Engineer: What is the target?

Analyst: It is bacterial 3-deoxy-manno-octulosonate cytidylyltransferase, which activates a sugar for lipopolysaccharide synthesis.

Engineer: Here is its sequence: MKLEKNGYLRSLELRMMAKVTGVIPARYKSTRFEGKPLAILEGKTMIQMVYEKCCKSKLLDQIMVATDDQRIYDNVLSFGGNAIMTETNIATGSDRCYEAVKYDSCDIVVNIQGDEPLIDPNVIDICIQALIDAPEAVCSTPVVKSNNPDEINSPHAVKVVLNKKLEALYFSRYPIPFFRNNLDDEIYYRHIGLYCYRKYFLEQFVSMAQTFLELSESLEQLRILENGYKIQCCLVDYESVGVDTPEDLEKVKRLLKI

And the starting 79-residue minibinder: MAEALADQIRRAAYQLRALYDQGKISEDQYLRQLEEADDIRSDGKEKGVDLLVNDFSNPDFRELYRRFERIRRFVEENQ

Structure prediction before any mutation:
Amino acid sequence: MKLEKNGYLRSLELRMMAKVTGVIPARYKSTRFEGKPLAILEGKTMIQMVYEKCCKSKLLDQIMVATDDQRIYDNVLSFGGNAIMTETNIATGSDRCYEAVKYDSCDIVVNIQGDEPLIDPNVIDICIQALIDAPEAVCSTPVVKSNNPDEINSPHAVKVVLNKKLEALYFSRYPIPFFRNNLDDEIYYRHIGLYCYRKYFLEQFVSMAQTFLELSESLEQLRILENGYKIQCCLVDYESVGVDTPEDLEKVKRLLKI
Amino acid sequence: MAEALADQIRRAAYQLRALYDQGKISEDQYLRQLEEADDIRSDGKEKGVDLLVNDFSNPDFRELYRRFERIRRFVEENQ
Repeated sequence: MKLEKNGYLRSLELRMMAKVTGVIPARYKSTRFEGKPLAILEGKTMIQMVYEKCCKSKLLDQIMVATDDQRIYDNVLSFGGNAIMTETNIATGSDRCYEAVKYDSCDIVVNIQGDEPLIDPNVIDICIQALIDAPEAVCSTPVVKSNNPDEINSPHAVKVVLNKKLEALYFSRYPIPFFRNNLDDEIYYRHIGLYCYRKYFLEQFVSMAQTFLELSESLEQLRILENGYKIQCCLVDYESVGVDTPEDLEKVKRLLKI
Repeated sequence: MAEALADQIRRAAYQLRALYDQGKISEDQYLRQLEEADDIRSDGKEKGVDLLVNDFSNPDFRELYRRFERIRRFVEENQ
């Protein structure tokens, strides 16, 4: 039988067999916005907004908030969500995600940022499916086309260069690639900070030493590339709006109004 | 003891694959059963039903379980 002809069946088959756990890491303490996950948007905490968006994902089998703070934990339980307490001294969101699932029987772990209250559950599903469809990859992550000069030149926006299979070649805070020859399709790709990992790889990843390019760029995903592993990207049409400061929260409030 | 519906659906997908690989069901039968299993999960998500908890007091859960029982019966009848 022709494997490529039945790509839909293969895709559906793998989707039905994989167990996928979404983890929303959330800390109370933040230098720019203490208590950020509990900030109120439209009568709900920000973590509640993110959690409820994730519940609309078709491919997440379960969702949990991984937190170091009882106030966040109690808030999640108050709206009927699942939460797990993790140690305060965990260094990264990725480490916290692994801590949350290390005894869980899942195949795929999705690290979902707790500060993106407008996250699109369809983007989550596309990202999961991209990993399922890419057996040679250990991680998947979304990208979006960008031609906005302010975004391209900002070191806070991460740019990605891709091969023809949409595997990441490199991520940088610098505008990449260099368009020397003024081709018609000069489009940058901007990274969306949502990651799907094979659980067995997430276990390895949190044990890996930080790498030179990871430290140089302050981009954790470069550890994956520097160790010779593949990251499968997926193209999405999504405007990522993260909340890092109280001013960002006000921007989100304006976006939720007509 | 009582396996969650979500885990039962996943196990049924493995069982359907085995039946298909053994030639006991057609590709069309296999596809239709997988699509119904996927639809059960999607409909549960849309209705806010937790498929990790077998809450038979919830009528939406009971309907999803009845739909799944048809898949389980299909597997049993073709083994």

Where does it sit?

Analyst: Two binder helices lie along the target helix bearing L9, L12, E13, M16 and M17, and reach the target's K58–D61 loop. All structures and binding outcomes here are computational estimates, with none measured. Each mutant is compared with the reference, the best design so far.

Engineer: What do Y30H and R41K, in the binder's second helix, do?

Analyst: Predicted binding is improved, and this mutant becomes the reference. H30 still touches target L9 but lacks tyrosine's hydrogen bond to target E13. K41 keeps the salt bridge to target D61 while releasing target R15's backbone. Binder A37 now meets target M16, but the contacts don't clearly explain the gain.

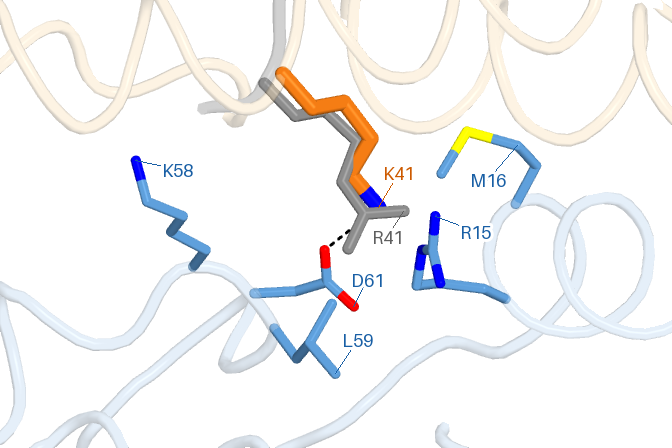
R41K beside target R15, M16 and D61, with the old side chain gray, the new one orange and target residues blue. These views use one predicted model apiece and draw its polar contacts as dashes; the text follows the consensus of the predictions, so the two can differ.

Engineer: And E35N with D38F, on that same helix?

Analyst: Predicted affinity falls. N35 preserves the hydrogen bond to target Y8 but leaves L12. F38 spreads onto target K58 and L59, yet gives up the salt bridge to R15, which may prefer a polar partner.

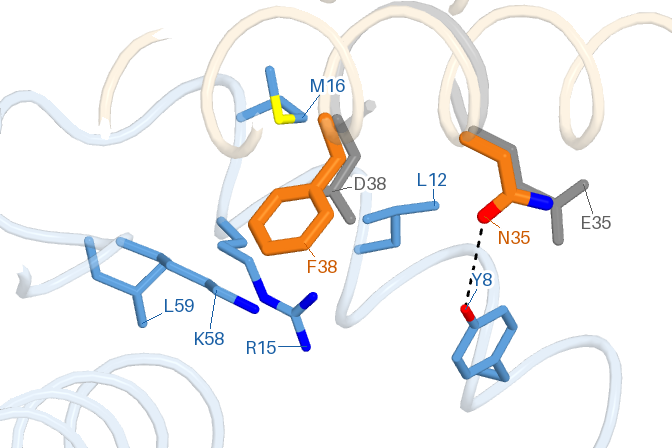
D38F and E35N with target Y8, L12, R15 and K58.

Engineer: How about R17K in the first helix, plus H30Y?

Analyst: Predicted binding is essentially unchanged, so the reference stays. K17 copies arginine's contacts, including the salt bridge to target E13. Y30 regains its hydrogen bond to that glutamate, with no net benefit for the pair.

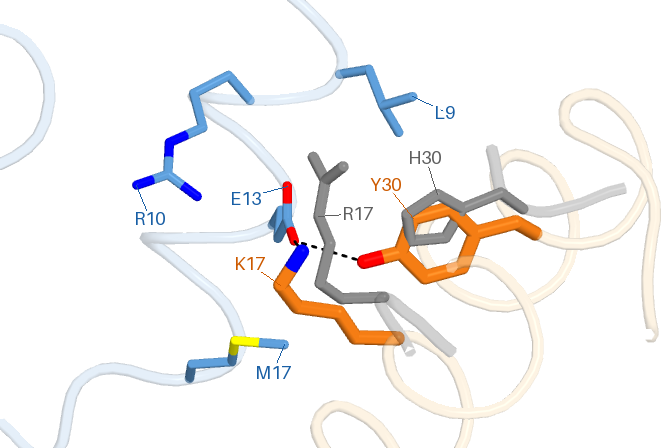
R17K and H30Y near target L9, R10 and E13.

Engineer: What happens with L31M and K41Q?

Analyst: Predicted affinity falls sharply. M31 holds target Y8 and L9 and adds K5. Neutral Q41 still touches target M16 but loses the salt bridge to D61, the likelier cost.

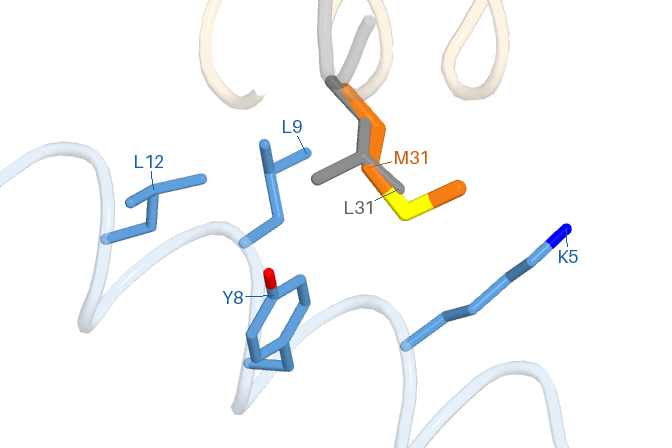
L31M among target K5, Y8, L9 and L12.

Engineer: Suppose R17K is paired with D38Q?

Analyst: That is computed to be favorable, and both carry forward. K17 keeps its bridge to target E13 and now avoids the positive charge of target R10. Q38 swaps the salt bridge to target R15 for a hydrogen bond. Elsewhere, binder H30 bonds to target E13 and binder Y20 reaches target L9, though binder R10 loses its bridge to target D61. Easing repulsion may help, but neither mutation is isolated.

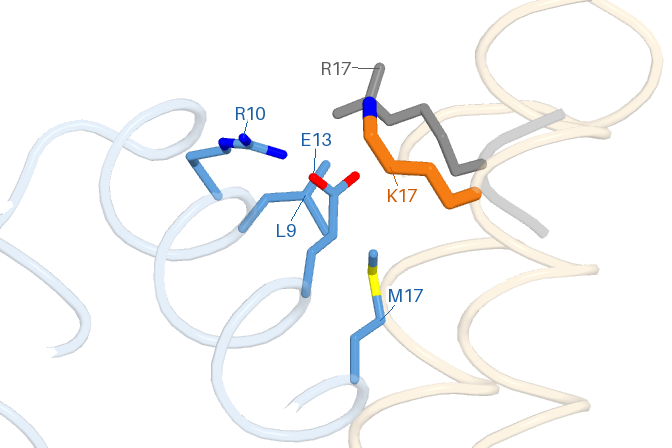
R17K near target R10, E13 and M17.

Engineer: What of E27Y in the second helix and L52F in the loop beyond?

Analyst: Predicted binding is reduced. Y27 adds a hydrogen bond to target K5's backbone, and F52 moves from target Q62 to K19 and D61. Those charged neighbors may suit an aromatic ring poorly.

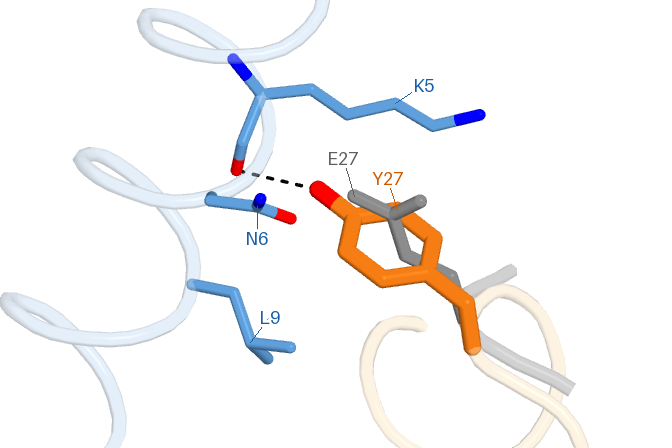
E27Y beside target K5, N6 and L9.

Engineer: And K17R with E27R?

Analyst: The pair is computed to be unfavorable. R27 gains a hydrogen bond to target N6, but R17 again approaches target R10, suggesting renewed repulsion. Binder H30 also lets go of target E13, and binder Y20 of target L9.

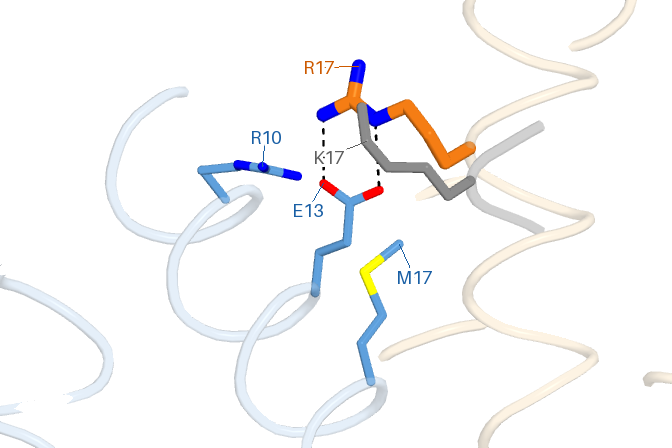
K17R with target R10, E13 and M17.

Engineer: How does R10V, in the first helix, fare with H30Y?

Analyst: Predicted affinity falls steeply. The binder's arginine lies against target M17 and K19, whereas valine only grazes M16 and M17. The pose shifts, and binder Q38 loses its bond to target R15. Y30 matches histidine's contacts, so I suspect the shortened side chain at 10.

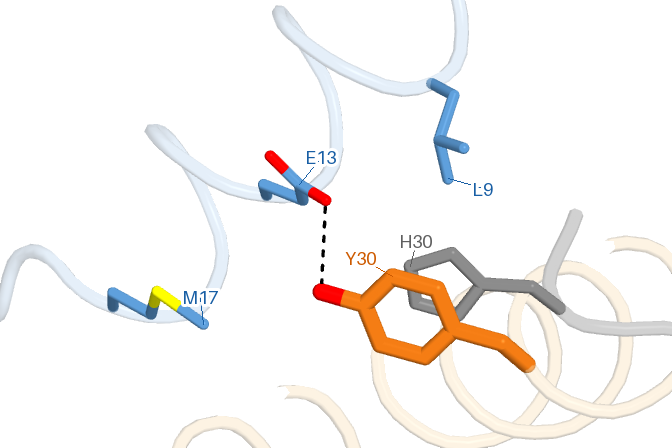
H30Y beside target L9, E13 and M17.

Engineer: What about R10N and E27K?

Analyst: Predicted binding is reduced. N10 hydrogen-bonds to the backbone of target M16 and M17, while K27 bonds to target N6 and leaves K5. Binder D7 also bridges to target K19. These new bonds apparently don't make up for what the original side chains provide.

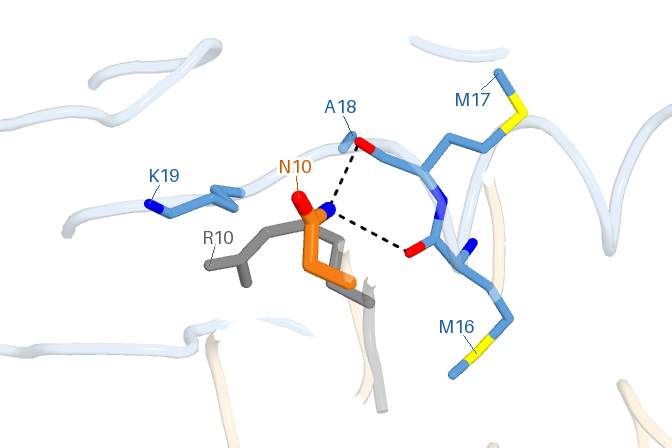
R10N near target M16, M17 and K19.

Engineer: And E27T with L31W?

Analyst: Predicted affinity drops. T27 only skims target K5, N6 and L9, and W31 touches target K5 and Y8 but misses L9. Both retreat from that leucine, plausibly weakening hydrophobic packing.

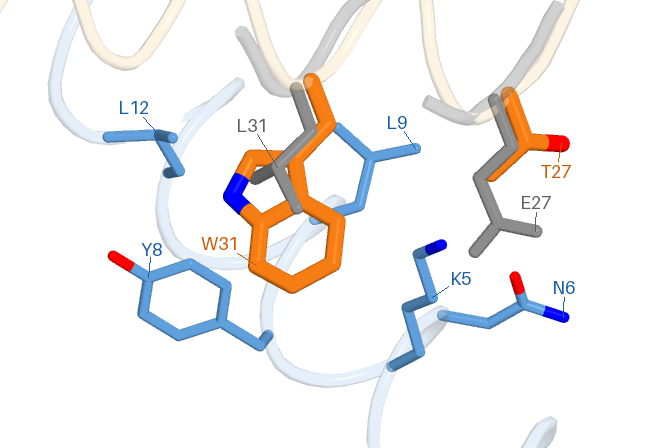
L31W and E27T around target K5, Y8 and L9.

Engineer: What do A13H and Y20I do to the first helix?

Analyst: They are computed to be strongly unfavorable, with no reliable placement of the binder. In the reference, A13 sits against target M16 and Y20 against target L9. Histidine may be too bulky or isoleucine too short, but there are no new contacts to judge by.

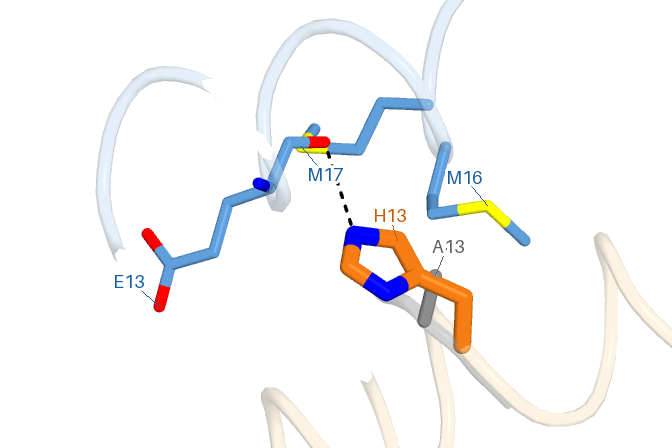
A13H with target E13, M16 and M17.

Engineer: How about R10A and L34M?

Analyst: Predicted binding is greatly reduced. M34 retains leucine's contacts with target L12, E13 and M16. A10 loses target M17 and K19 and merely brushes M16. As with valine, a small nonpolar residue seems unable to cover this patch.

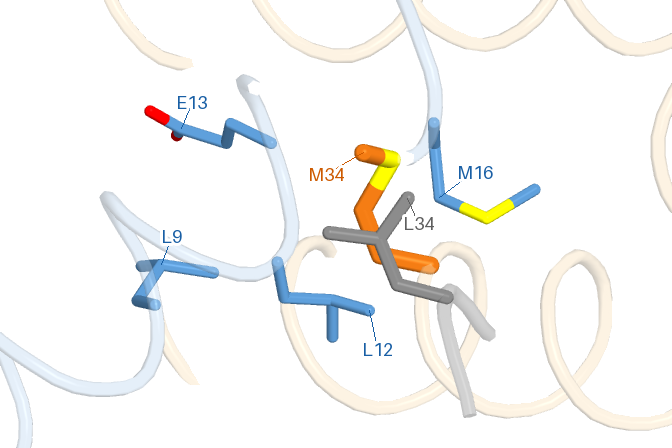
L34M among target L9, L12, E13 and M16.

Engineer: What follows from K41P and K45R in the second helix?

Analyst: Predicted affinity falls heavily, and the binder's position becomes uncertain. The reference's K41 pairs with target D61, and its K45 bonds to the backbone of target S57 and L60. Proline removes a charge and probably disrupts the helix, so arginine's effect can't be read.

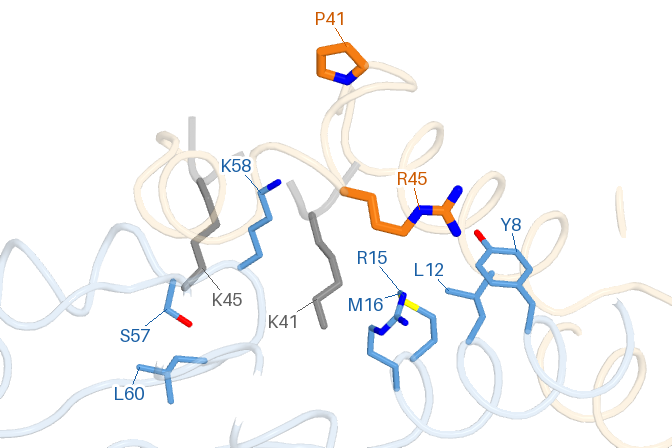
K45R and K41P, laid onto the reference pose, near target M16, S57 and L60.

Engineer: And R10K with K41R, which keep their charges?

Analyst: The exchange is computed to be unfavorable. K10 leaves target K19 and bridges to D107. R41 keeps target D61 and regains R15's backbone, while binder Q38 slips off target M16. Side-chain shape seems to matter as well as charge.

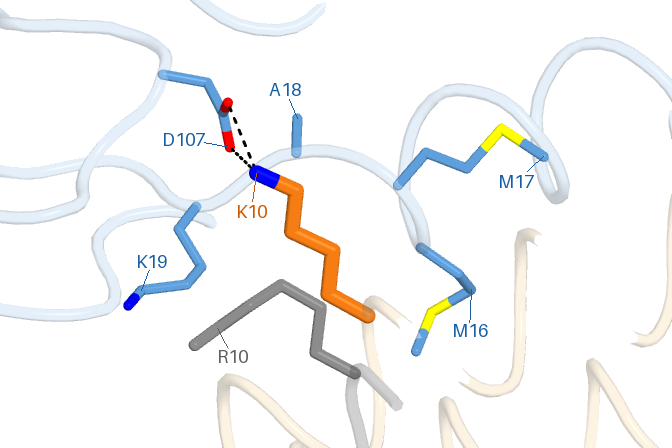
R10K with target M17, K19 and D107.

Engineer: What about E35L and K45I?

Analyst: Predicted binding is severely reduced, and no dependable pose emerges. The reference's E35 hydrogen-bonds to target Y8, and its K45 to the target loop's backbone. Neither hydrophobic side chain can make such bonds, a plausible cause.

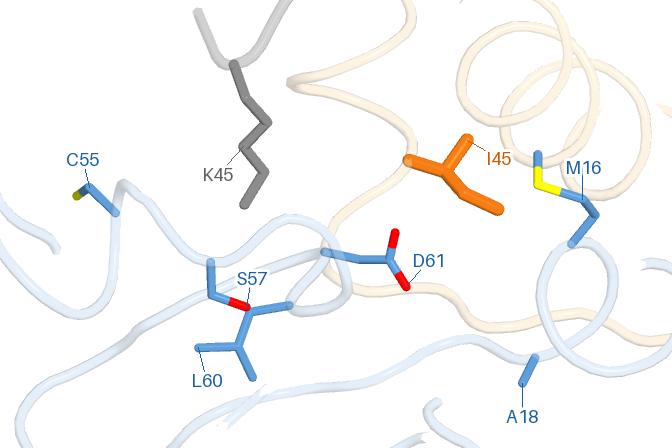
K45I, laid onto the reference pose, near target S57, L60 and D61.

Engineer: And D28K with K45Q, both in the second helix?

Analyst: Predicted affinity falls. D28 has only a glancing contact with target K5, and K28 finds no lasting partner. Q45 bonds to the backbone of target C55 and K56 instead of S57 and L60, perhaps a poorer anchor.

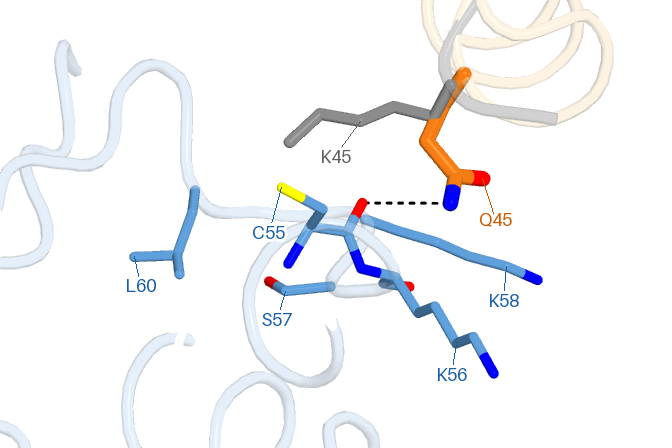
K45Q beside target C55, K56, S57 and L60.

Engineer: How does Y14R, in the first helix, do with H30Y?

Analyst: It is computed to be very unfavorable. R14 still touches target M17 and adds a bond to its backbone. Y30 keeps the bond to target E13 but fits less snugly against it, and binder Y20 leaves target L9. Methionine may favor an aromatic neighbor, though the contacts hardly explain so large a drop.

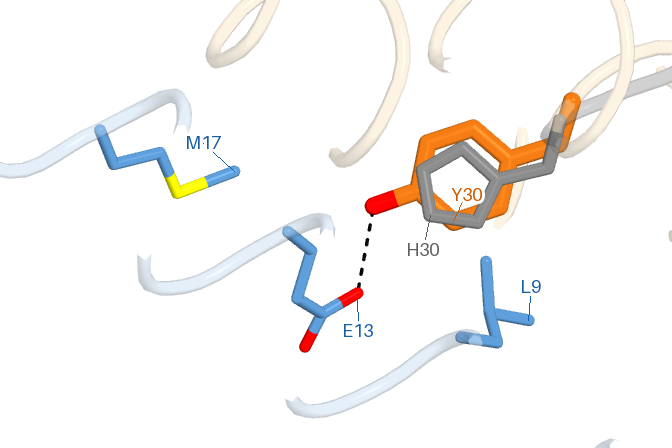
H30Y near target L9, E13 and M17.

Engineer: What do S42F in the second helix and L52N in the loop do?

Analyst: Predicted affinity rises, making this the reference. Where serine scarcely reaches target K58, F42 rests against K58 and L59. N52 trades contact with target Q62 for a hydrogen bond to D61's backbone, and binder R10 recovers its bridge to target D61. Added packing and polar bonding may both contribute.

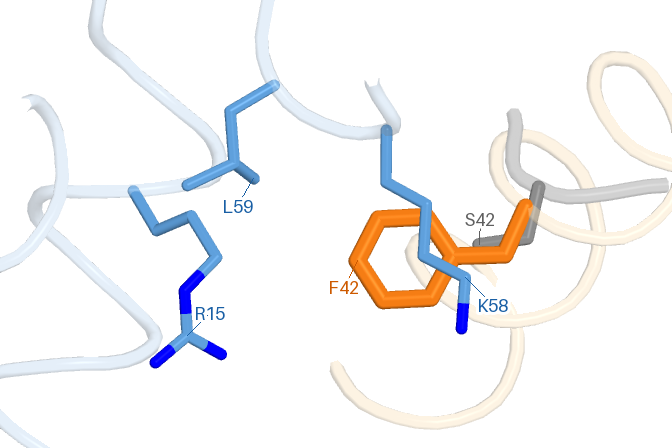
S42F with target R15, K58 and L59.

Engineer: Which design is best overall?

Analyst: That one, carrying R17K, Y30H, D38Q, R41K, S42F and L52N. Its modelled interface is confident, and predicted binding is greatly improved over the start.

Its sequence is: MAEALADQIRRAAYQLKALYDQGKISEDQHLRQLEEAQDIKFDGKEKGVDLNVNDFSNPDFRELYRRFERIRRFVEENQ

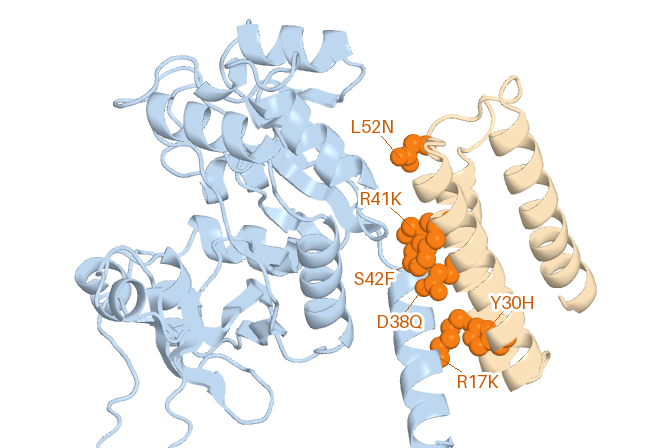
The final complex, target pale blue and binder pale orange, with side chains that differ from the start as orange spheres.

Engineer: So what does this target want from a binder?

Analyst: The predictions favor nonpolar cover along the target helix: binder Y20 and L31 on target L9, binder L34 on target L12 and M16, a small A13 against target M16, and an aromatic Y14 on target M17. Polar partners surround that core, with binder K17 and H30 at target E13, binder E35 at target Y8, and binder Q38 at target R15.

At the target loop, they favor binder R10 and K41 pairing with D61, binder K45 and N52 bonding to backbone, and binder F42 covering K58 and L59. They argue against shortening binder R10, neutralizing K41, replacing E27, making E35 and K45 hydrophobic, or putting proline in the helix. Since mutations come in pairs, each single-position preference remains an inference.